The binder covers a small patch on a MazG-related protein from Gammaproteobacteria: one face of a helix, presenting an asparagine, a glutamine and a tyrosine, together with nearby loops that mix proline and leucine with polar side chains.

Target sequence: MHRIPALDWIIDYLEKGNIPYLICGGLAAQAYGSKRQLADIDLYVPDQLINQISYMGKDYVTFGPAHHIGEKWDLTYVQFNYIDQIVEIGSDKECKIYDSISKSWCQKKLDFKKYQLLSLYGRQLRVMEKDELITYKRKLGRQVDLEDVSQFV

Starting design, a 94-residue minibinder: MLEELIEVVEEMIEEVEDKEIKMFLQGIKGNLEILQNYENGELDEEKFGKLAKFAAEFVVEQFKKSEEIRELAKEHGVEDMEEYIEKIKEIVKN

In silico complex, binder last:
């Protein structure tokens, strides 16, 4: 059973505090069958709690919490480096993703009650629902996103 | 001053049944605790000044935008929310 210390670290905190979260990105893709190696641990939390999480992990913060506008995401997030593993946590406040199909920015609405409980790396994780993740990744449209979706079971 | 506001927010959390409002109040409480630690000198200003400013911004935004939270705070003895807002802004002024 392979454990990831950074995953244990962040999920232990979130679960202890009953903090809602949704696993997304490559980790969520692995939970649905993607064979791609994990790069970052990506998840969302409610905006009202991102500063508390940032404070808890303050010794490991490498970015934020701050508003960031990138090529595919326009959101507030914080980044940690915990024992050489990047953990990125986005808030749900006005989270926007660039929809490569419509070629426009769209709001990503997050419902923290809509998740699948899936086991990966020795833990149960609250993962974005499969159909929502497929839609999400198809909108992002990067090669790795489409590769992930092609492998979902 | 922040200790008193934190105690009021704790009372509001116990009273409210709406889970969504309760989560926002828990967020307000957590951000006020960050500000309290910052004001008390327990957090290094150079390292944590930005976090303290974001915590202040969250609290101020909630009290300005949420009539429901303001009314609940009045019910729990907060008569002058603007005084607390000014104090919070002073804590992170630098």
């Amino acid at each position: 059973m392979h454990r990831i210390p950074a995953l244990d670290w962040i999920i232990d905190y979130l679960e202890k505090g009953n903090i809602p979260y949704l696993i997304c990105g490559g980790l969520a893709a692995q939970a649905y069958g993607s064979k791609r190696q994990l790069a970052d641990i990506d998840l969302y939390v409610p905006d009202q709690l991102i500063n508390q999480i940032s404070y808890m992990g303050k010794d490991y913060v490498t970015f934020g919490p701050a508003h960031h506008i990138g090529e595919k995401w326009d959101l507030t997030y914080v980044q940690f480096n915990y024992i050489d593993q990047i953990v990125e946590i986005g808030s749900d406040k006005e989270c926007k993703i660039y929809d490569s199909i419509s070629k426009s920015w769209c709001q990503k609405k997050l419902d923290f009650k809509k998740y699948q409980l899936l086991s990966l790396y020795g833990r149960q994780l609250r993962v974005m629902e499969k159909d929502e993740l497929i839609t999400y990744k198809r909108k992002l449209g990067r090669q790795v996103d489409l590769e992930d979706v092609s492998q979902f079971v | 001053m922040l200790e008193e506001l934190i105690e009021v927010v704790e009372e509001m959390i116990e009273e409210v049944e709406d889970k969504e409002i309760k989560m926002f109040l828990q967020g307000i409480k957590g951000n006020l605790e960050i500000l309290q630690n910052y004001e008390n000198g327990e957090l290094d200003e150079e390292k944590f000044g930005k976090l303290a400013k974001f915590a202040a911004e969250f609290v101020v935004e909630q009290f300005k935008k949420s009539e429901e939270i303001r009314e609940l705070a009045k019910e729990h003895g907060v008569e002058d929310m603007e005084e607390y807002i000014e104090k919070i802004k002073e804590i992170v002024k630098n």

On the target, the helical face comprises N51, Q52 and Y55, and the loops supply P46, Q48, L49, K58 and P65. Nothing here is measured by experiment; all structures and binding effects are computational predictions. Each mutant is made from the best design so far and compared with it.

The first mutant carries N31H, in the binder's second helix. The starting design cannot be placed reliably on the target, so neither N31 nor any of its other residues has assignable contacts. The predicted effect is reduced target engagement. The mutant's placement is also uncertain, and no contact explains the loss.

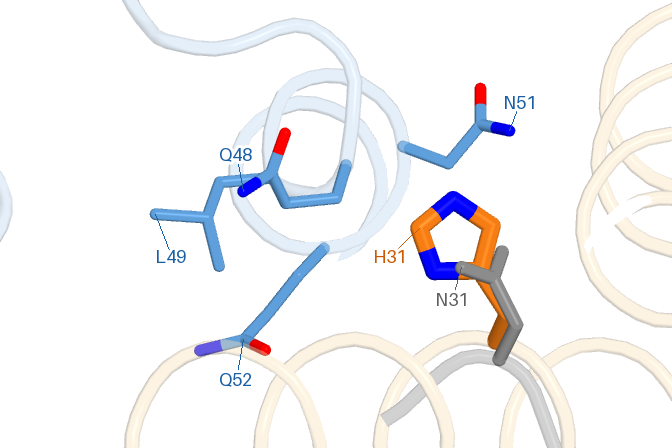
N31H is shown near target Q48, L49, N51 and Q52, with the old side chain gray, the new one orange and target residues blue. These views use one predicted model apiece and draw its polar contacts as dashes; the text goes by what most predictions agree on, which may be fewer bonds.

Q26Y puts an aromatic ring in place of a glutamine in the same helix. This variant is predicted to be a weaker binder than the starting design, and it has no dependable binding mode to suggest why.

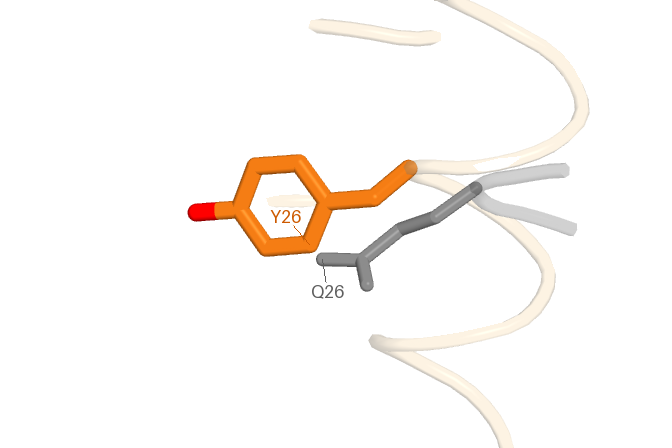
Q26Y is shown with no target residue close enough to draw.

M23L and I34F together change two hydrophobic residues of helix 2. In terms of predicted binding, the pair is a step backward. The interface remains unresolved, and the loss cannot be assigned to either substitution.

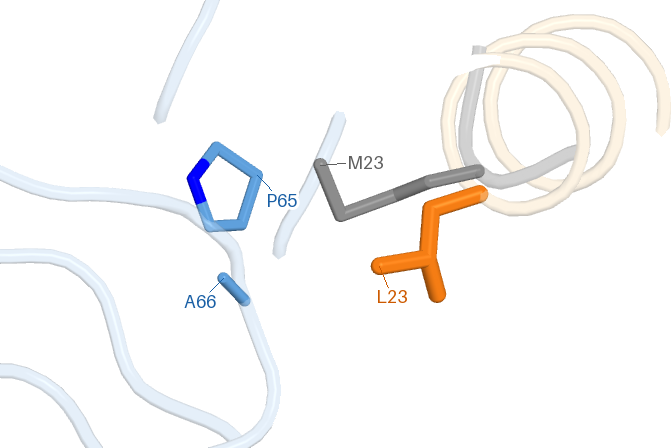
M23L is shown near target P65 and A66, with the old binder laid onto the new pose.

M23A and N37F shorten the methionine and replace a polar amide farther along helix 2 with a phenyl ring. Carrying both, the binder is expected to attach less firmly. Its contacts are again uncertain, and the two effects cannot be separated.

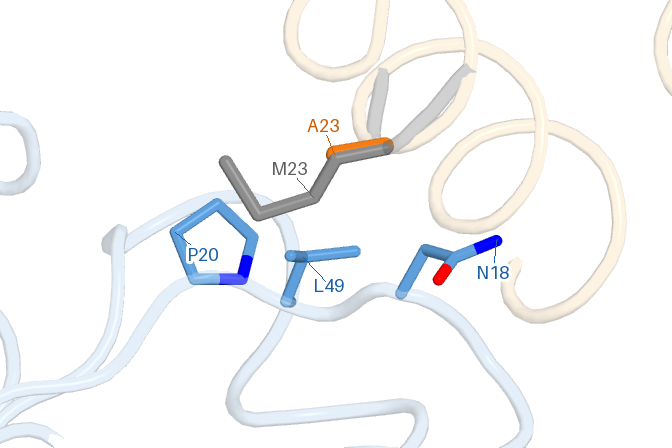
M23A is shown near target N18, P20 and L49, with the old binder laid onto the new pose.

L51R exchanges a leucine in the binder's third helix for a long, positively charged side chain. Against the starting design, it ranks lower for predicted binding, with no trustworthy contacts to account for the result.

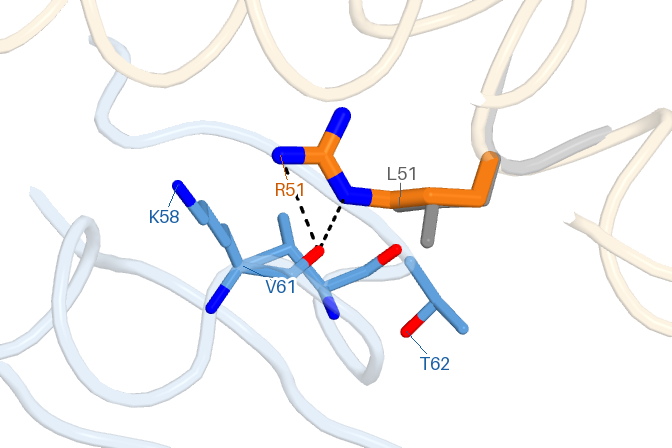
L51R is shown near target K58, V61 and T62, with the old binder laid onto the new pose.

I34V removes a single carbon from the helix 2 isoleucine. Its computed effect is to reduce engagement, and the binder's position stays unsettled.

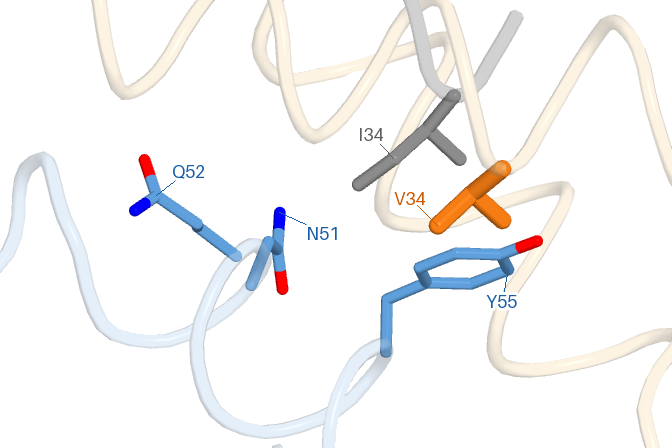
I34V is shown near target N51, Q52 and Y55.

L51V keeps binder position 51 hydrophobic but makes it shorter and beta-branched. The variant is modelled as a weaker binder than the starting design. Valine suits helices less well than leucine, which may contribute, but there is no reliable complex to examine.

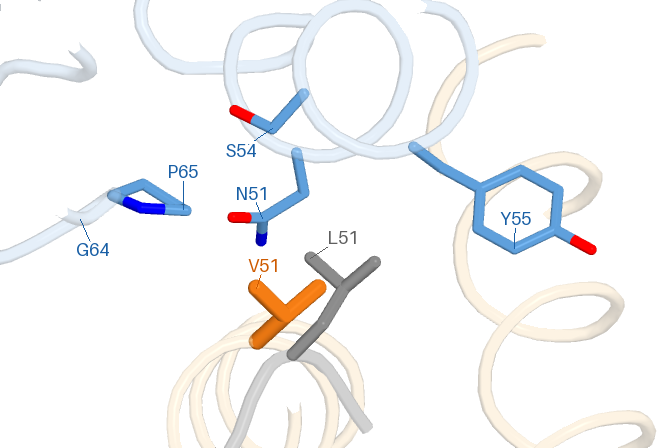
L51V is shown near target N51, S54, Y55, G64 and P65.

N37D, still on the starting design, turns a helix 2 amide into a carboxylate of nearly the same shape. For predicted binding, this is an improvement. The binder now takes a well-defined position, with D37 lying against target Y55 and hydrogen bonding to it. A carboxylate is a strong acceptor for a tyrosine hydroxyl, which plausibly helps anchor the helix. N37D is carried forward.

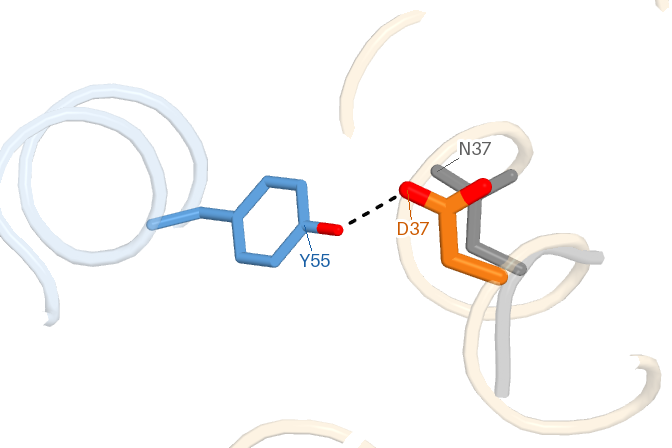
N37D is shown near target Y55.

I34V is next made on the N37D design, where I34 rests against target N51 and Y55. With valine, the binder is expected to attach far less firmly, and it can no longer be placed with confidence. Isoleucine's extra carbon probably fills space against the target helix that valine leaves empty.

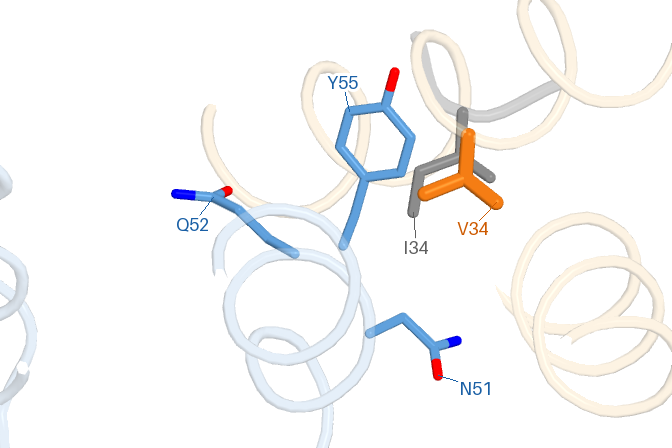
I34V is shown beside target N51, Q52 and Y55.

N31R and F54A come together, replacing an asparagine that hydrogen bonds to target N51 and a helix 3 phenylalanine that contacts target P65. Compared with the best design so far, this mutant ranks far lower for predicted binding. It too loses its defined placement. Disruption of either contact, or the bulk of arginine, could be responsible.

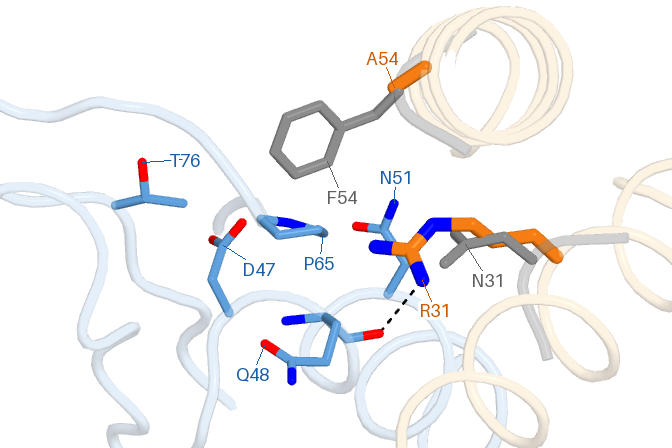
N31R and F54A are shown near target D47, Q48, N51, P65 and T76.

F54S alone replaces the ring that meets target P65 with a small hydroxyl-bearing side chain. The predicted effect is greatly improved engagement. Binder S54 gives up the proline contact and hydrogen bonds to target N51, suggesting that a polar partner for this amide is worth more here than a ring against the loop. F54S joins N37D in the best design so far.

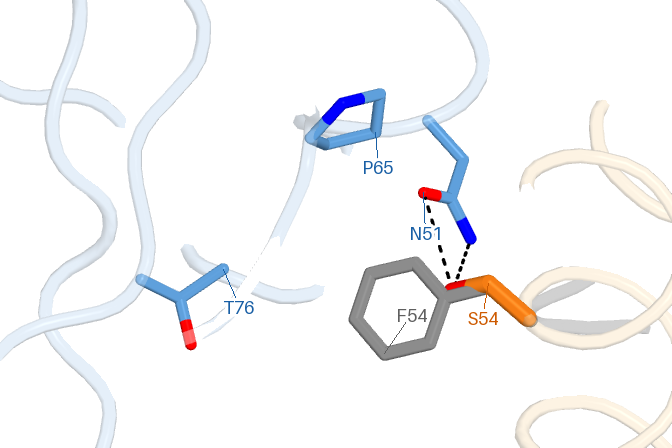
F54S is shown near target N51, P65 and T76.

K19E reverses the charge of a helix 2 residue that makes no persistent contact with the target. The variant is predicted to be a stronger binder, and the substitution is kept. E19 has no lasting target partner either, so contacts do not explain the gain. Longer-range electrostatics or helix stability might be involved.

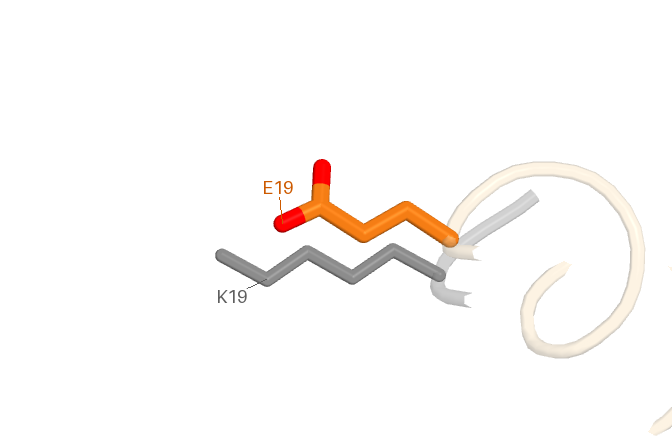
K19E is shown with no target residue within drawing distance.

I34V is now paired with L51I. Both original residues lie against target N51 and Y55, and binder L51 also reaches target P65. In terms of computed binding, the pair is a step backward. V34 keeps Y55, and I51 meets target S54, Y55, K58 and P65, but both lose N51. Elsewhere, binder N31 gains a hydrogen bond to the target Q48 backbone, the binder S54 backbone gains one to target N51, and binder A55 settles against N51, while binder M23 leaves target P46. These new contacts apparently do not make up for the lost packing, although the two substitutions' shares are unknown.

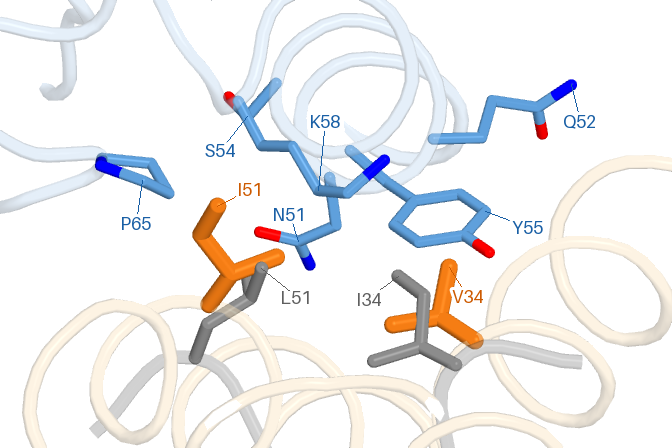
L51I and I34V are shown near target N51, Q52, S54, Y55, K58 and P65.

M23L and F24T alter neighbors in helix 2. M23 sits against target P46, Q48 and L49, and F24 against Q48. Carrying both substitutions, the binder is expected to attach more firmly. L23 retains the methionine's partners, while T24 only grazes Q48. Leucine may fit this loop with less flexibility to lose, or the ring at position 24 may be a burden, but neither change is isolated. Both are carried forward.

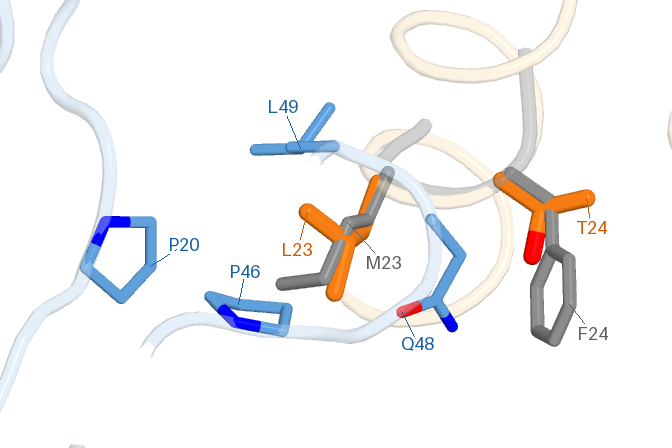
M23L and F24T are shown near target P20, P46, Q48 and L49.

G27S adds a side chain where helix 2 just brushes target Q48, L49 and Q52. Against the best design so far, it ranks far lower for predicted binding. S27 presses on Q48 and hydrogen bonds to its backbone, and binder L43 picks up target K58, but binder L23 loses target P46 and L49. Even serine seems large enough to wedge the helix away from the hydrophobic part of the loop, at a cost the new bond does not repay.

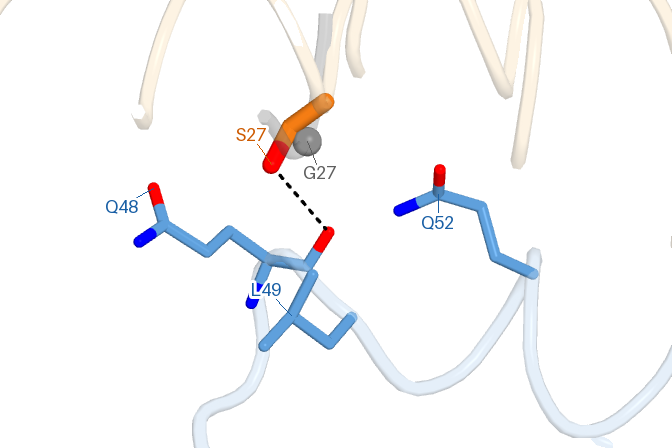
G27S is shown near target Q48, L49 and Q52.

S54F restores phenylalanine in place of the binder serine that hydrogen bonds to target N51. The modelled effect is reduced engagement. The ring returns to target P65 and the hydrogen bond disappears, supporting the earlier inference that this position is better used as a partner for N51.

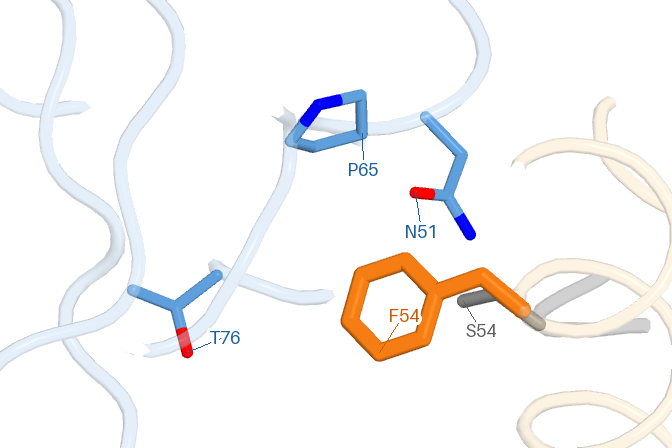
S54F is shown near target N51, P65 and T76.

N31T replaces the helix 2 asparagine that hydrogen bonds to target N51. This variant is predicted to be a weaker binder than the best design so far. T31 makes only glancing contact with N51, although binder T24 gains a hydrogen bond to target Q48 and binder L43 reaches target K58. Threonine's polar group sits closer to the backbone than asparagine's and probably falls short of N51.

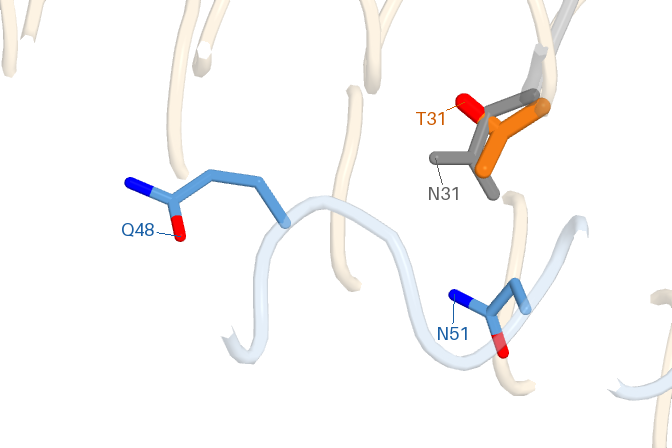
N31T is shown near target Q48 and N51.

The best design overall carries K19E, M23L, F24T, N37D and F54S. It ranks far above the starting design for predicted binding, and its interface is modelled with confidence.

Its sequence: MLEELIEVVEEMIEEVEDEEIKLTLQGIKGNLEILQDYENGELDEEKFGKLAKSAAEFVVEQFKKSEEIRELAKEHGVEDMEEYIEKIKEIVKN

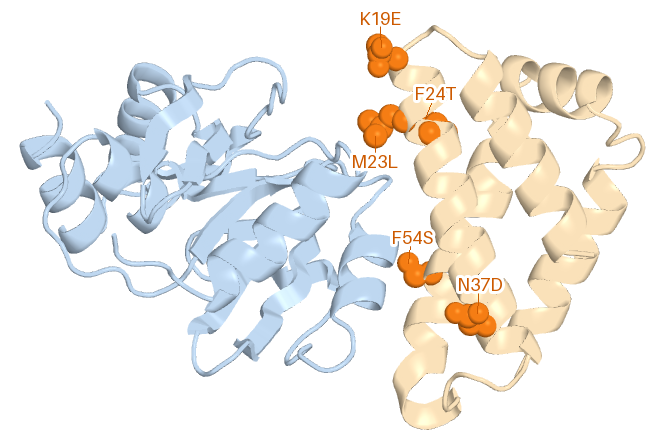
The whole final complex is shown with the target pale blue, the binder pale orange and the side chains that differ from the start as orange spheres.

The predictions favor a binder that surrounds target N51 and Y55 with both hydrogen bonds and close hydrophobic packing. On the binder, that means asparagine at 31 and serine at 54 to bond with N51, aspartate at 37 to bond with Y55, and isoleucine at 34 and leucine at 51 to span both. Around this center, binder L23 covers target P46, Q48 and L49, and glycine at 27 appears to allow the close approach it needs. Binder L43, F48 and F58 meet target Y55, K58 and Q48 respectively, though no mutant tests them. Glutamate is favored over lysine at 19 without any steady contact, while leucine at 23 and threonine at 24 are supported only as a pair.

The predictions disfavor shortening binder I34 to valine, adding even a serine side chain at 27, placing histidine or threonine at 31, placing arginine or valine at 51, and returning phenylalanine to 54. An added hydrogen bond is no guarantee of better predicted binding on this surface, particularly when it comes at the expense of contact with target N51 or with the loop bearing P46 and L49.